Designing a nanobody against SpoVG

The target is the putative septation protein SpoVG: MDITDIRIKKVESKNSGSKLLAYVAVTFDNCLVLHNIRVIKGQKGVFIAMPNRRTRVGEYKDIVHPISQDFRKTLQTSIFKEYVRENPADLELELDF

The starting nanobody, numbered sequentially along its chain, is: QVQLQESGGGLVQPGGSLRLSCAASGSISSDTFLGWYRQDPGKGRELVALIISEEYIYYAGSVKGRFTISRDNAKNTVYLEMSSLKPEDTAVYYCNALVIDPRGLVTSFWGQGTQVTVSS

Here is the predicted structure of the unmutated complex.
């Protein structure tokens, strides 16, 4: 399963301690796009969040996620590489951990 | 856990050259982002140069054409070759590693810094 395209939509708002940096769309094998992946700055670092939905009790559950550790690493690494490639200045202003 | 150790800083005249080295050890791979930042007193850290994978290198506009970043994977070492140095390049230079763990958390590891002073 190959990642064939990554599109980053940067979010410019800086409102809280947990901060949404970007929305991401990933295309697999030139045939399936996964929307609403997010790049988030948390207190311990930056992470990639999968698309989710709010449950009836107000919790958030992923609707899609990698099930293998190797593919999870590949997906997250590929997204972060593309984010930094498009937004290198963010490493000094937004991603100062 | 990543440990970073910078070396090669010092005092140099304007127009001079220095080579910074950063030895990295611990949990690093070819996918680890390695870079150099610098910091003036009382300011935030400025990204100077970054290696993203084998084929993408970023330089800050203020150093482009004068500085060269390189990586020796056999030695787990990143270098910053600095030439045509200016007084405004005076700063503490920090080596940085960005590591993505298996759960997707990106964490930053820093060296202790090495002082570069450009003064006549």
């Amino acid at each position: 399963m190959d990642i064939t395209d990554i599109r980053i939509k940067k979010v410019e708002s800086k409102n809280s301690g947990s901060k949404l940096l970007a929305y991401v769309a990933v295309t697999f094998d030139n045939c399936l796009v996964l929307h609403n992946i997010r790049v988030i700055k948390g207190q311990k670092g930056v992470f990639i969040a999968m698309p989710n939905r709010r449950t009836r009790v107000g919790e958030y559950k992923d609707i899609v996620h990698p099930i293998s550790q190797d593919f999870r690493k590949t997906l997250q690494t590929s997204i972060f590489k593309e984010y930094v490639r498009e937004n290198p200045a963010d490493l000094e202003l937004e991603l100062d951990f | 856990q990543v440990q970073l150790q910078e070396s090669g800083g010092g005092l140099v005249q304007p127009g001079g050259s220095l080579r910074l080295s950063c030895a990295a050890s611990g949990s690093i791979s070819s996918d680890t982002f390695l870079g150099w930042y610098r910091q003036d007193p009382g300011k935030g850290r400025e990204l100077v140069a970054l290696i993203i994978s084998e084929e993408y290198i970023y330089y800050a506009g203020s150093v482009k054409g004068r500085f060269t970043i390189s990586r020796d994977n056999a030695k787990n070492t990143v270098y910053l070759e600095m030439s045509s140095l200016k007084p405004e390049d005076t700063a503490v230079y920090y080596c940085n590693a960005l590591v993505i763990d298996p759960r997707g958390l990106v964490t930053s590891f820093w060296g202790q810094g090495t002082q570069v002073t450009v003064s006549s």

All structures and outcomes here are computer predictions, and none has been measured.

1. L98→F is predicted to bind worse than the starting design. In the binder's CDR3, L98 rests against the target's F80 and F97, giving these aromatic rings an aliphatic partner. Phenylalanine is also hydrophobic, but it is larger and less able to adjust its shape. The model cannot place this design with confidence, so there are no reliable new contacts to explain the drop. The starting design remains the running best.

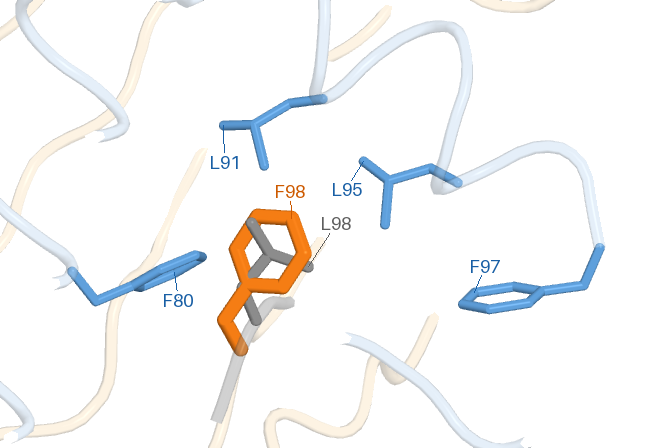
L98→F near the target's F80, L91, L95 and F97, with the old side chain in gray, the new one in orange and target residues in blue. These views use one predicted model apiece and draw its polar contacts as dashes; the text goes by what most predictions agree on, which may be fewer bonds.

2. With I100→F, computed binding goes down sharply. The binder's I100, also in CDR3, lies against T77 and F80 on a target helix. The binding geometry of the phenylalanine design is again too uncertain to interpret. The ring may have too little room among its present neighbors, though no contact establishes this. Isoleucine stays.

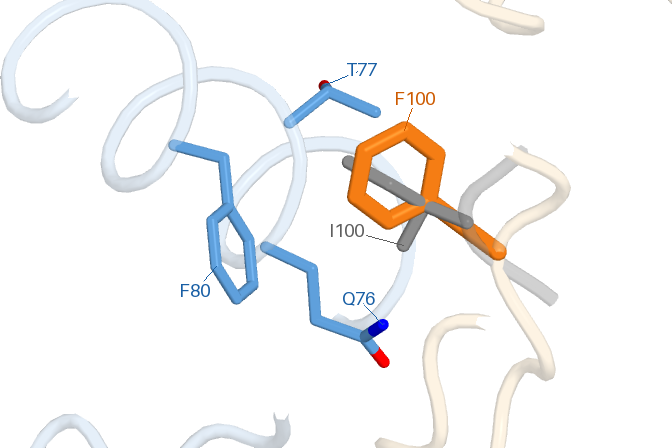
I100→F with the target's Q76, T77 and F80.

3. F33→I ranks far higher. This CDR1 position touches the target's F80 and K81 with either side chain, so the substitution changes the shape of the contact while keeping its partners. Nearby, the binder's I52 now reaches target R85, and its framework residue L47 trades target L91 for P88. A plausible reading is that the smaller, branched side chain lets the nanobody settle more comfortably against the helix while still covering F80. The design with I33 becomes the running best.

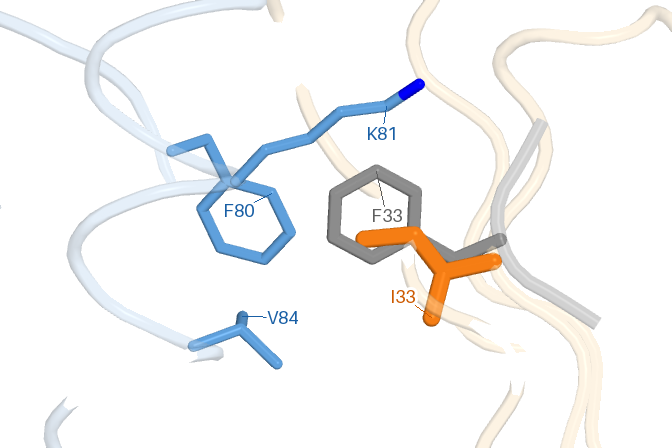
F33→I with the target's F80, K81 and V84.

4. Y58→R is expected to hurt. The binder's Y58, in CDR2, leans on P88 in a target loop, and arginine keeps that contact. Elsewhere, however, the binder's L47 loses both its packing and its backbone hydrogen bond with target E92, and its G104 loses a backbone hydrogen bond to target Q76. A flat aromatic ring is a good partner for proline, and a flexible, charged chain may hold the binder less steadily. Y58 is kept.

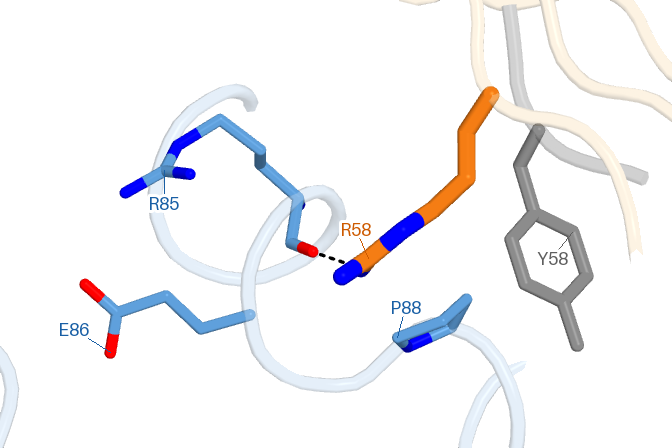
Y58→R with the target's R85, E86 and P88.

5. R103→E leaves computed binding about where it was. In the running best, this CDR3 arginine only grazes the target's Q76, and glutamate does the same. When a full reversal of charge makes so little difference, the side chain is probably contributing little to the interface. The substitution is not carried forward.

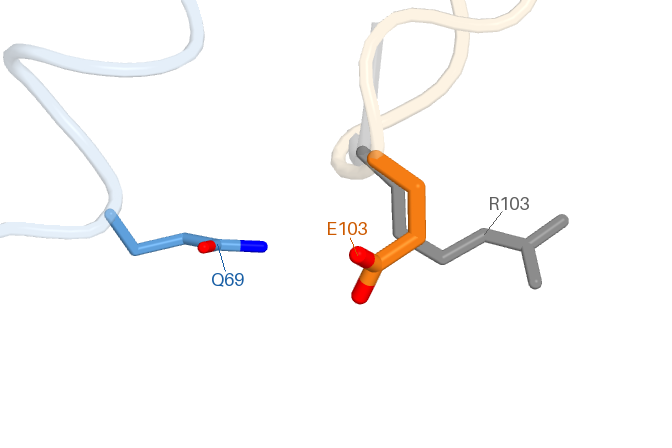
R103→E with the target's Q69.

6. S30→W + R103→K + L105→Q is predicted to bind much worse. The binder's S30, in CDR1, brushes target K81, whereas tryptophan finds no stable partner. K103 makes only glancing contact with target I48 and Q76. The clearest change is in CDR3, where L105 lies across the target's K44, G45 and F47. Glutamine stays against K44 and hydrogen-bonds to the backbone of K44 and V46, but gives up the packing on G45 and F47. New contacts also appear elsewhere, including a backbone hydrogen bond between binder G104 and target I48. Losing hydrophobic cover on the target's strand may outweigh these gains, since new hydrogen bonds must replace those made with water. With the substitutions made together, none can be blamed alone, and all are dropped.

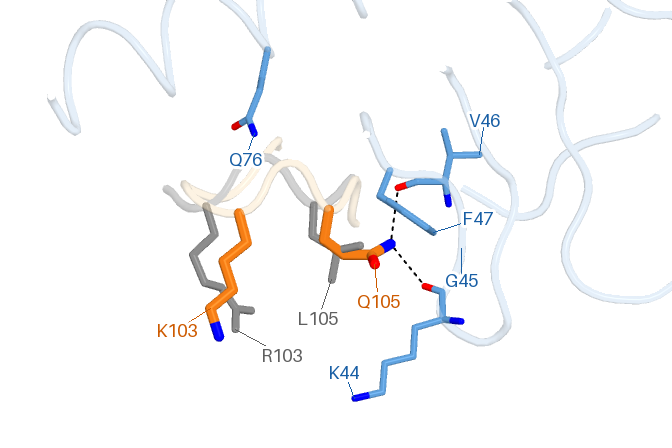
L105→Q and R103→K with the target's K44, G45, V46, F47 and Q76.

7. I100→S is predicted to be harmless. The binder's isoleucine sits against target T77 and F80, while the small, polar serine hardly reaches T77 and leaves F80 altogether. That this costs nothing evident suggests that isoleucine's contacts are worth little here, a reminder that touching the target need not mean contributing much. The running best keeps I100.

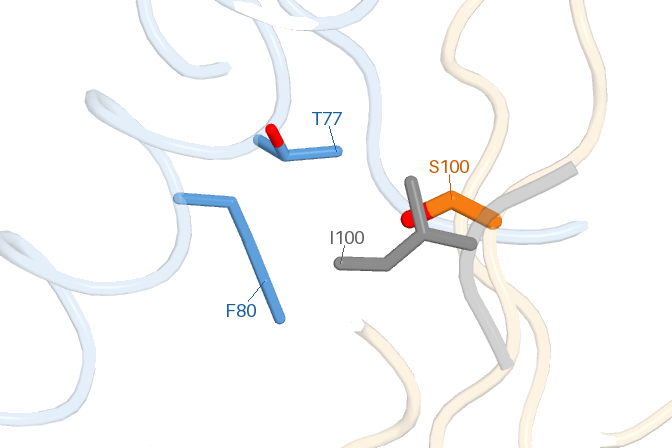
I100→S with the target's T77 and F80.

8. L105→F ranks about level with the running best. The ring covers the same target residues as the leucine: K44, G45 and F47. Around it, the binder's S30 gains a backbone hydrogen bond to target K81, and I100 shifts from target F80 to Q76. Meanwhile, binder G104 loses its hydrogen bond to Q76, and binder R103 comes close to the similarly charged target K44. These changes may offset each other. Either hydrophobic side chain seems adequate on this strand, and L105 stays.

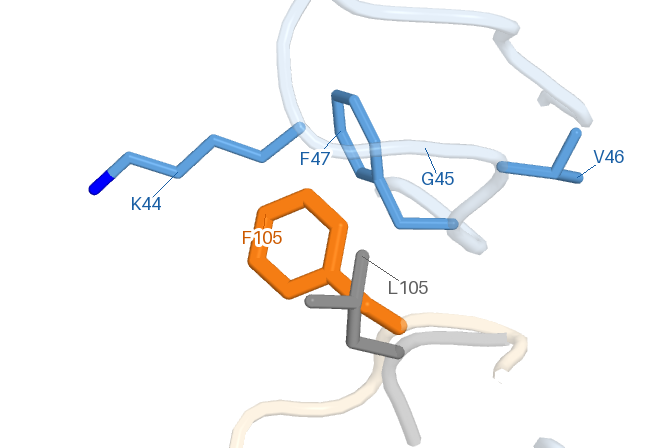
L105→F with the target's K44, G45, V46 and F47.

9. Computed binding goes down with L98→A. In the running best, the binder's L98 touches the target's F80, L91 and F97, and alanine reaches only F80. The binder's S108 also loses target F97. In CDR1, D31 swaps its salt bridge from target K81 to K73, and S30 gains a backbone hydrogen bond to K81. The likely cost is the space left among hydrophobic target residues, which a methyl group is too short to fill. L98 is retained.

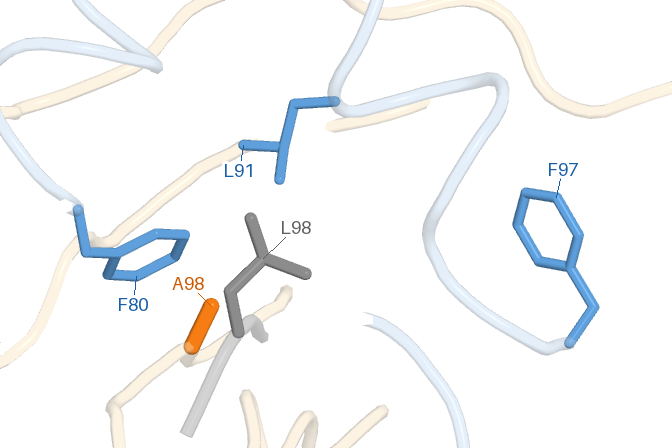
L98→A with the target's F80, L91 and F97.

10. I52→V + R103→S + S108→A makes little predicted difference. In CDR2, the binder's I52 spans target K81, V84 and R85, while the shorter valine keeps only K81. In CDR3, serine at 103 skims target Q76 as arginine did, and alanine at 108 preserves the contact with target F97. The reach of I52 along the helix appears dispensable in this combination, although opposing effects could be hidden. The running best is unchanged.

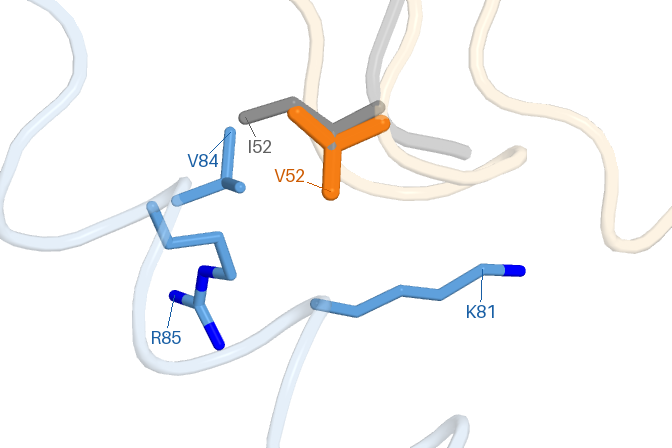
I52→V with the target's K81, V84 and R85.

11. I100→F, now made on the running best with I33, is predicted to bind better. The ring keeps isoleucine's contacts with target T77 and F80 and extends to K81, whose long aliphatic stem can pack against an aromatic face. The same substitution was strongly unfavorable in design 2, and the only difference is F33→I. Binder positions 33 and 100 both meet F80 and K81, so shrinking one probably makes room for a ring at the other. This also fits design 7: isoleucine may add little over serine, while a ring with enough space covers more of the helix. F100 joins I33 in the new running best.

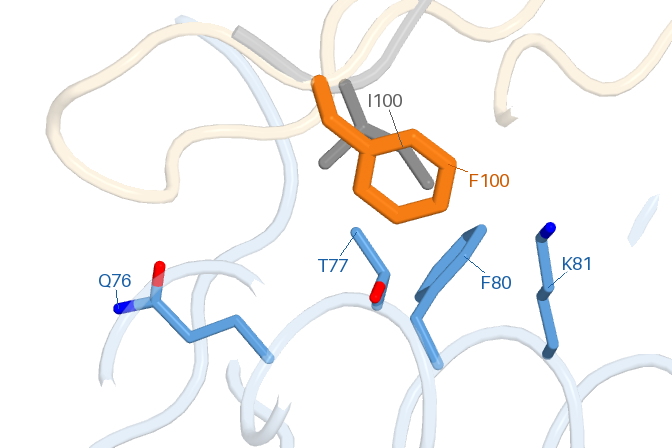
I100→F with the target's Q76, T77, F80 and K81.

12. V106→I neither raises nor lowers computed binding appreciably. The binder's V106, in CDR3, forms a backbone-to-backbone hydrogen bond with V46 on a target strand, and its side chain nestles against target V46 and F80. Isoleucine preserves all of this. Both residues are hydrophobic and branched at the beta carbon, which suits an extended backbone, and the extra carbon finds no new partner. The running best keeps valine.

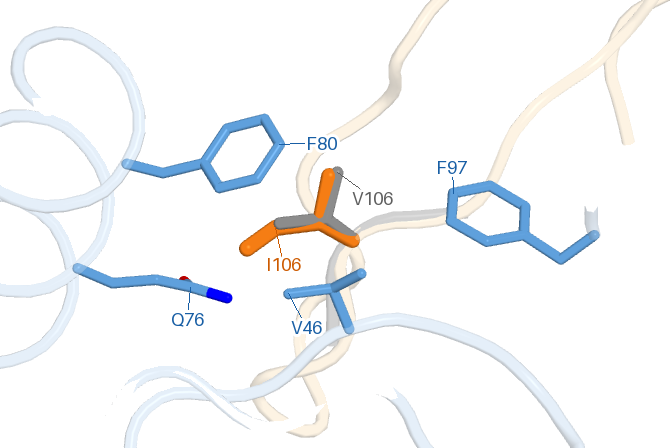
V106→I with the target's V46, Q76, F80 and F97.

13. Y56→I + L98→W + S108→N ranks about the same as the running best. Isoleucine at the binder's CDR2 position 56 lies against target R85, as tyrosine did. Tryptophan at 98 keeps target F80, L91 and F97 and adds L95. Asparagine at 108 replaces serine's packing on target F97 with light touches on L95, D96 and F97, while the binder's W110 gains a hydrogen bond to target D96. A large ring can evidently be accommodated at 98 in this setting, but its own effect cannot be separated from the others. None of these substitutions is kept.

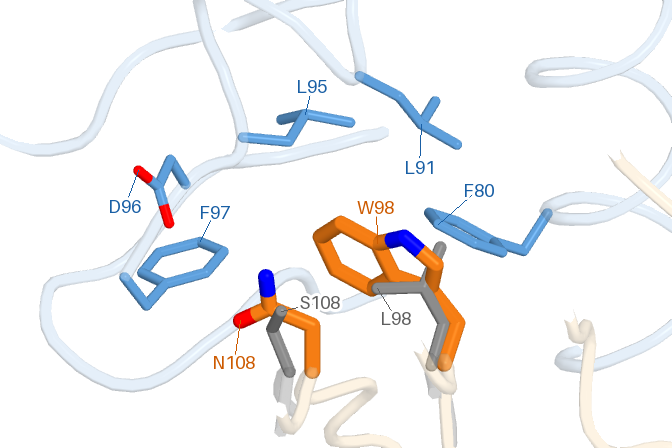
L98→W and S108→N with the target's F80, L91, L95, D96 and F97.

14. G104→L is predicted to be harmful. The binder's G104, in CDR3, makes a backbone hydrogen bond to target Q76. Leucine presses against target R72 and Q76, but the hydrogen bond is gone. Glycine permits backbone angles and close approaches that other residues do not, so a side chain here may distort the loop, and these polar neighbors probably offer leucine little in return. G104 stays.

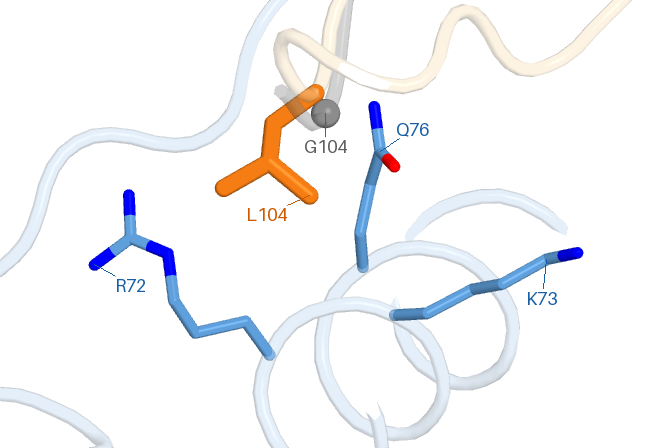
G104→L with the target's R72, K73 and Q76.

15. With L98→F + D101→E + V106→I, computed binding goes up. The binder's F98 holds target F80, L91 and F97 and also reaches L95. Its Y37, N96 and W110 now gather around target F97, while Y37 leaves target L91 and L47 loses its packing and hydrogen bond with target E92. CDR3 position 101 has no lasting target contact with either acid, and I106 repeats valine's contacts. Fuller enclosure of the target's hydrophobic C-terminal end is a plausible explanation, and V106→I alone was neutral. Still, F98 is not isolated here, and it ranked lower in design 1, so any benefit would depend on the other substitutions present. All three are carried into the new running best.

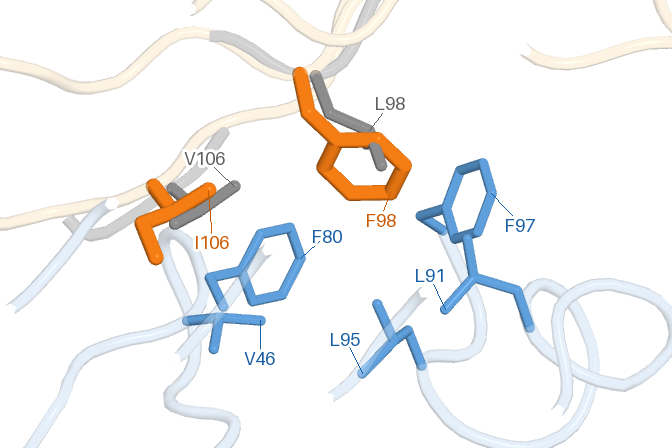
V106→I and L98→F with the target's V46, F80, L91, L95 and F97.

16. I106→T ranks far lower. Threonine still touches target F80, but it loses both the packing on target V46 and the backbone hydrogen bond to it. The disturbance spreads: binder I33 slips from target F80 to V84, and binder Y37 and N96 let go of target F97. New contacts of Y37 with target E92 and of binder L50 with target L91 do not make up for this. Threonine is shaped much like valine, which worked here, so the likely problem is its polar hydroxyl in a hydrophobic site that supports the backbone pairing. I106 is retained.

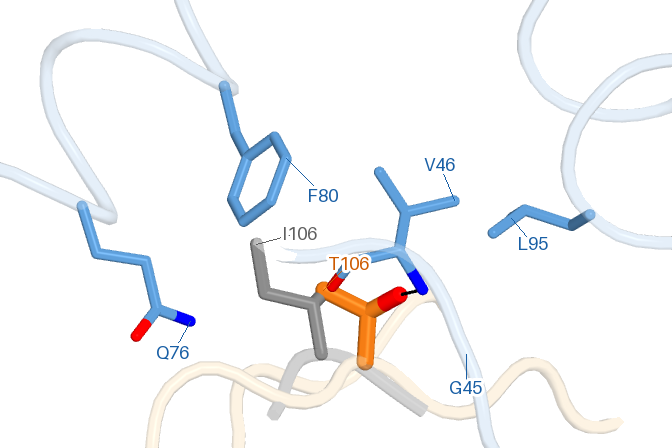
I106→T with the target's G45, V46, Q76, F80 and L95.

17. S108→T has essentially no predicted effect. The binder's S108 sits beside target F97, whereas threonine makes no consistent target contact, and binder N96 loses F97 as well. These contacts are probably peripheral, in keeping with the neutral combinations that carried alanine or asparagine at 108. Serine stays.

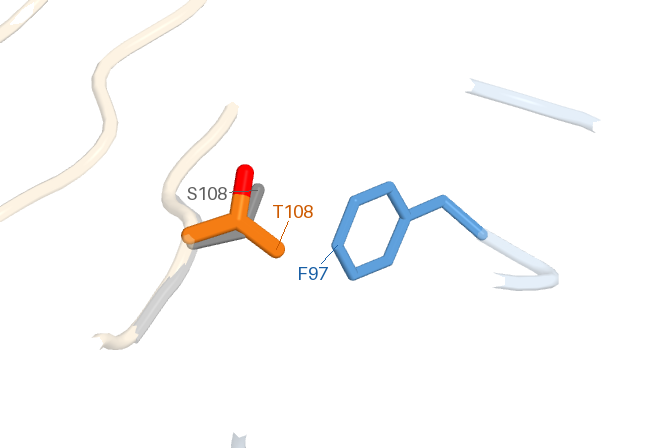
S108→T with the target's F97.

The best design overall is design 15, which carries F33→I + L98→F + I100→F + D101→E + V106→I. It has a confidently modelled interface and is predicted to bind far better than the start.

Its sequence is: QVQLQESGGGLVQPGGSLRLSCAASGSISSDTILGWYRQDPGKGRELVALIISEEYIYYAGSVKGRFTISRDNAKNTVYLEMSSLKPEDTAVYYCNAFVFEPRGLITSFWGQGTQVTVSS

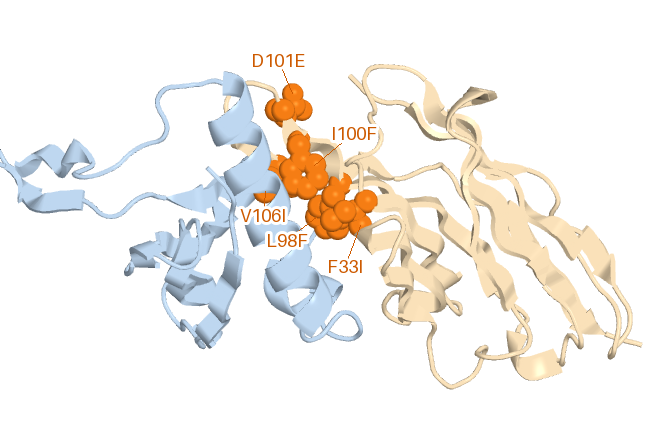
The whole final complex, with the target in pale blue, the binder in pale orange and the side chains that differ from the start as orange spheres.

Against SpoVG, the predictions favor a fitted hydrophobic surface centered on the target's F80, which binder positions 33, 98, 100 and 106 all touch. They favor a compact isoleucine at 33 together with phenylalanine at 100, and disfavor phenylalanine at both. Position 98 needs enough hydrophobic bulk to span target F80, L91 and F97. Leucine serves, alanine falls short, and phenylalanine does well only in combination with other substitutions. Position 106 calls for valine or isoleucine, with its backbone paired to target V46.

Around this core, the predictions favor glycine at binder position 104, leucine or phenylalanine at 105 over the target's strand, and tyrosine at 58 against target P88. Binder positions 103 and 108 appear tolerant and offer little gain. The changes to avoid are a polar side chain at 106, a bulky one at 104 and arginine at 58, and any larger ring near target F80 should be judged together with its neighbors.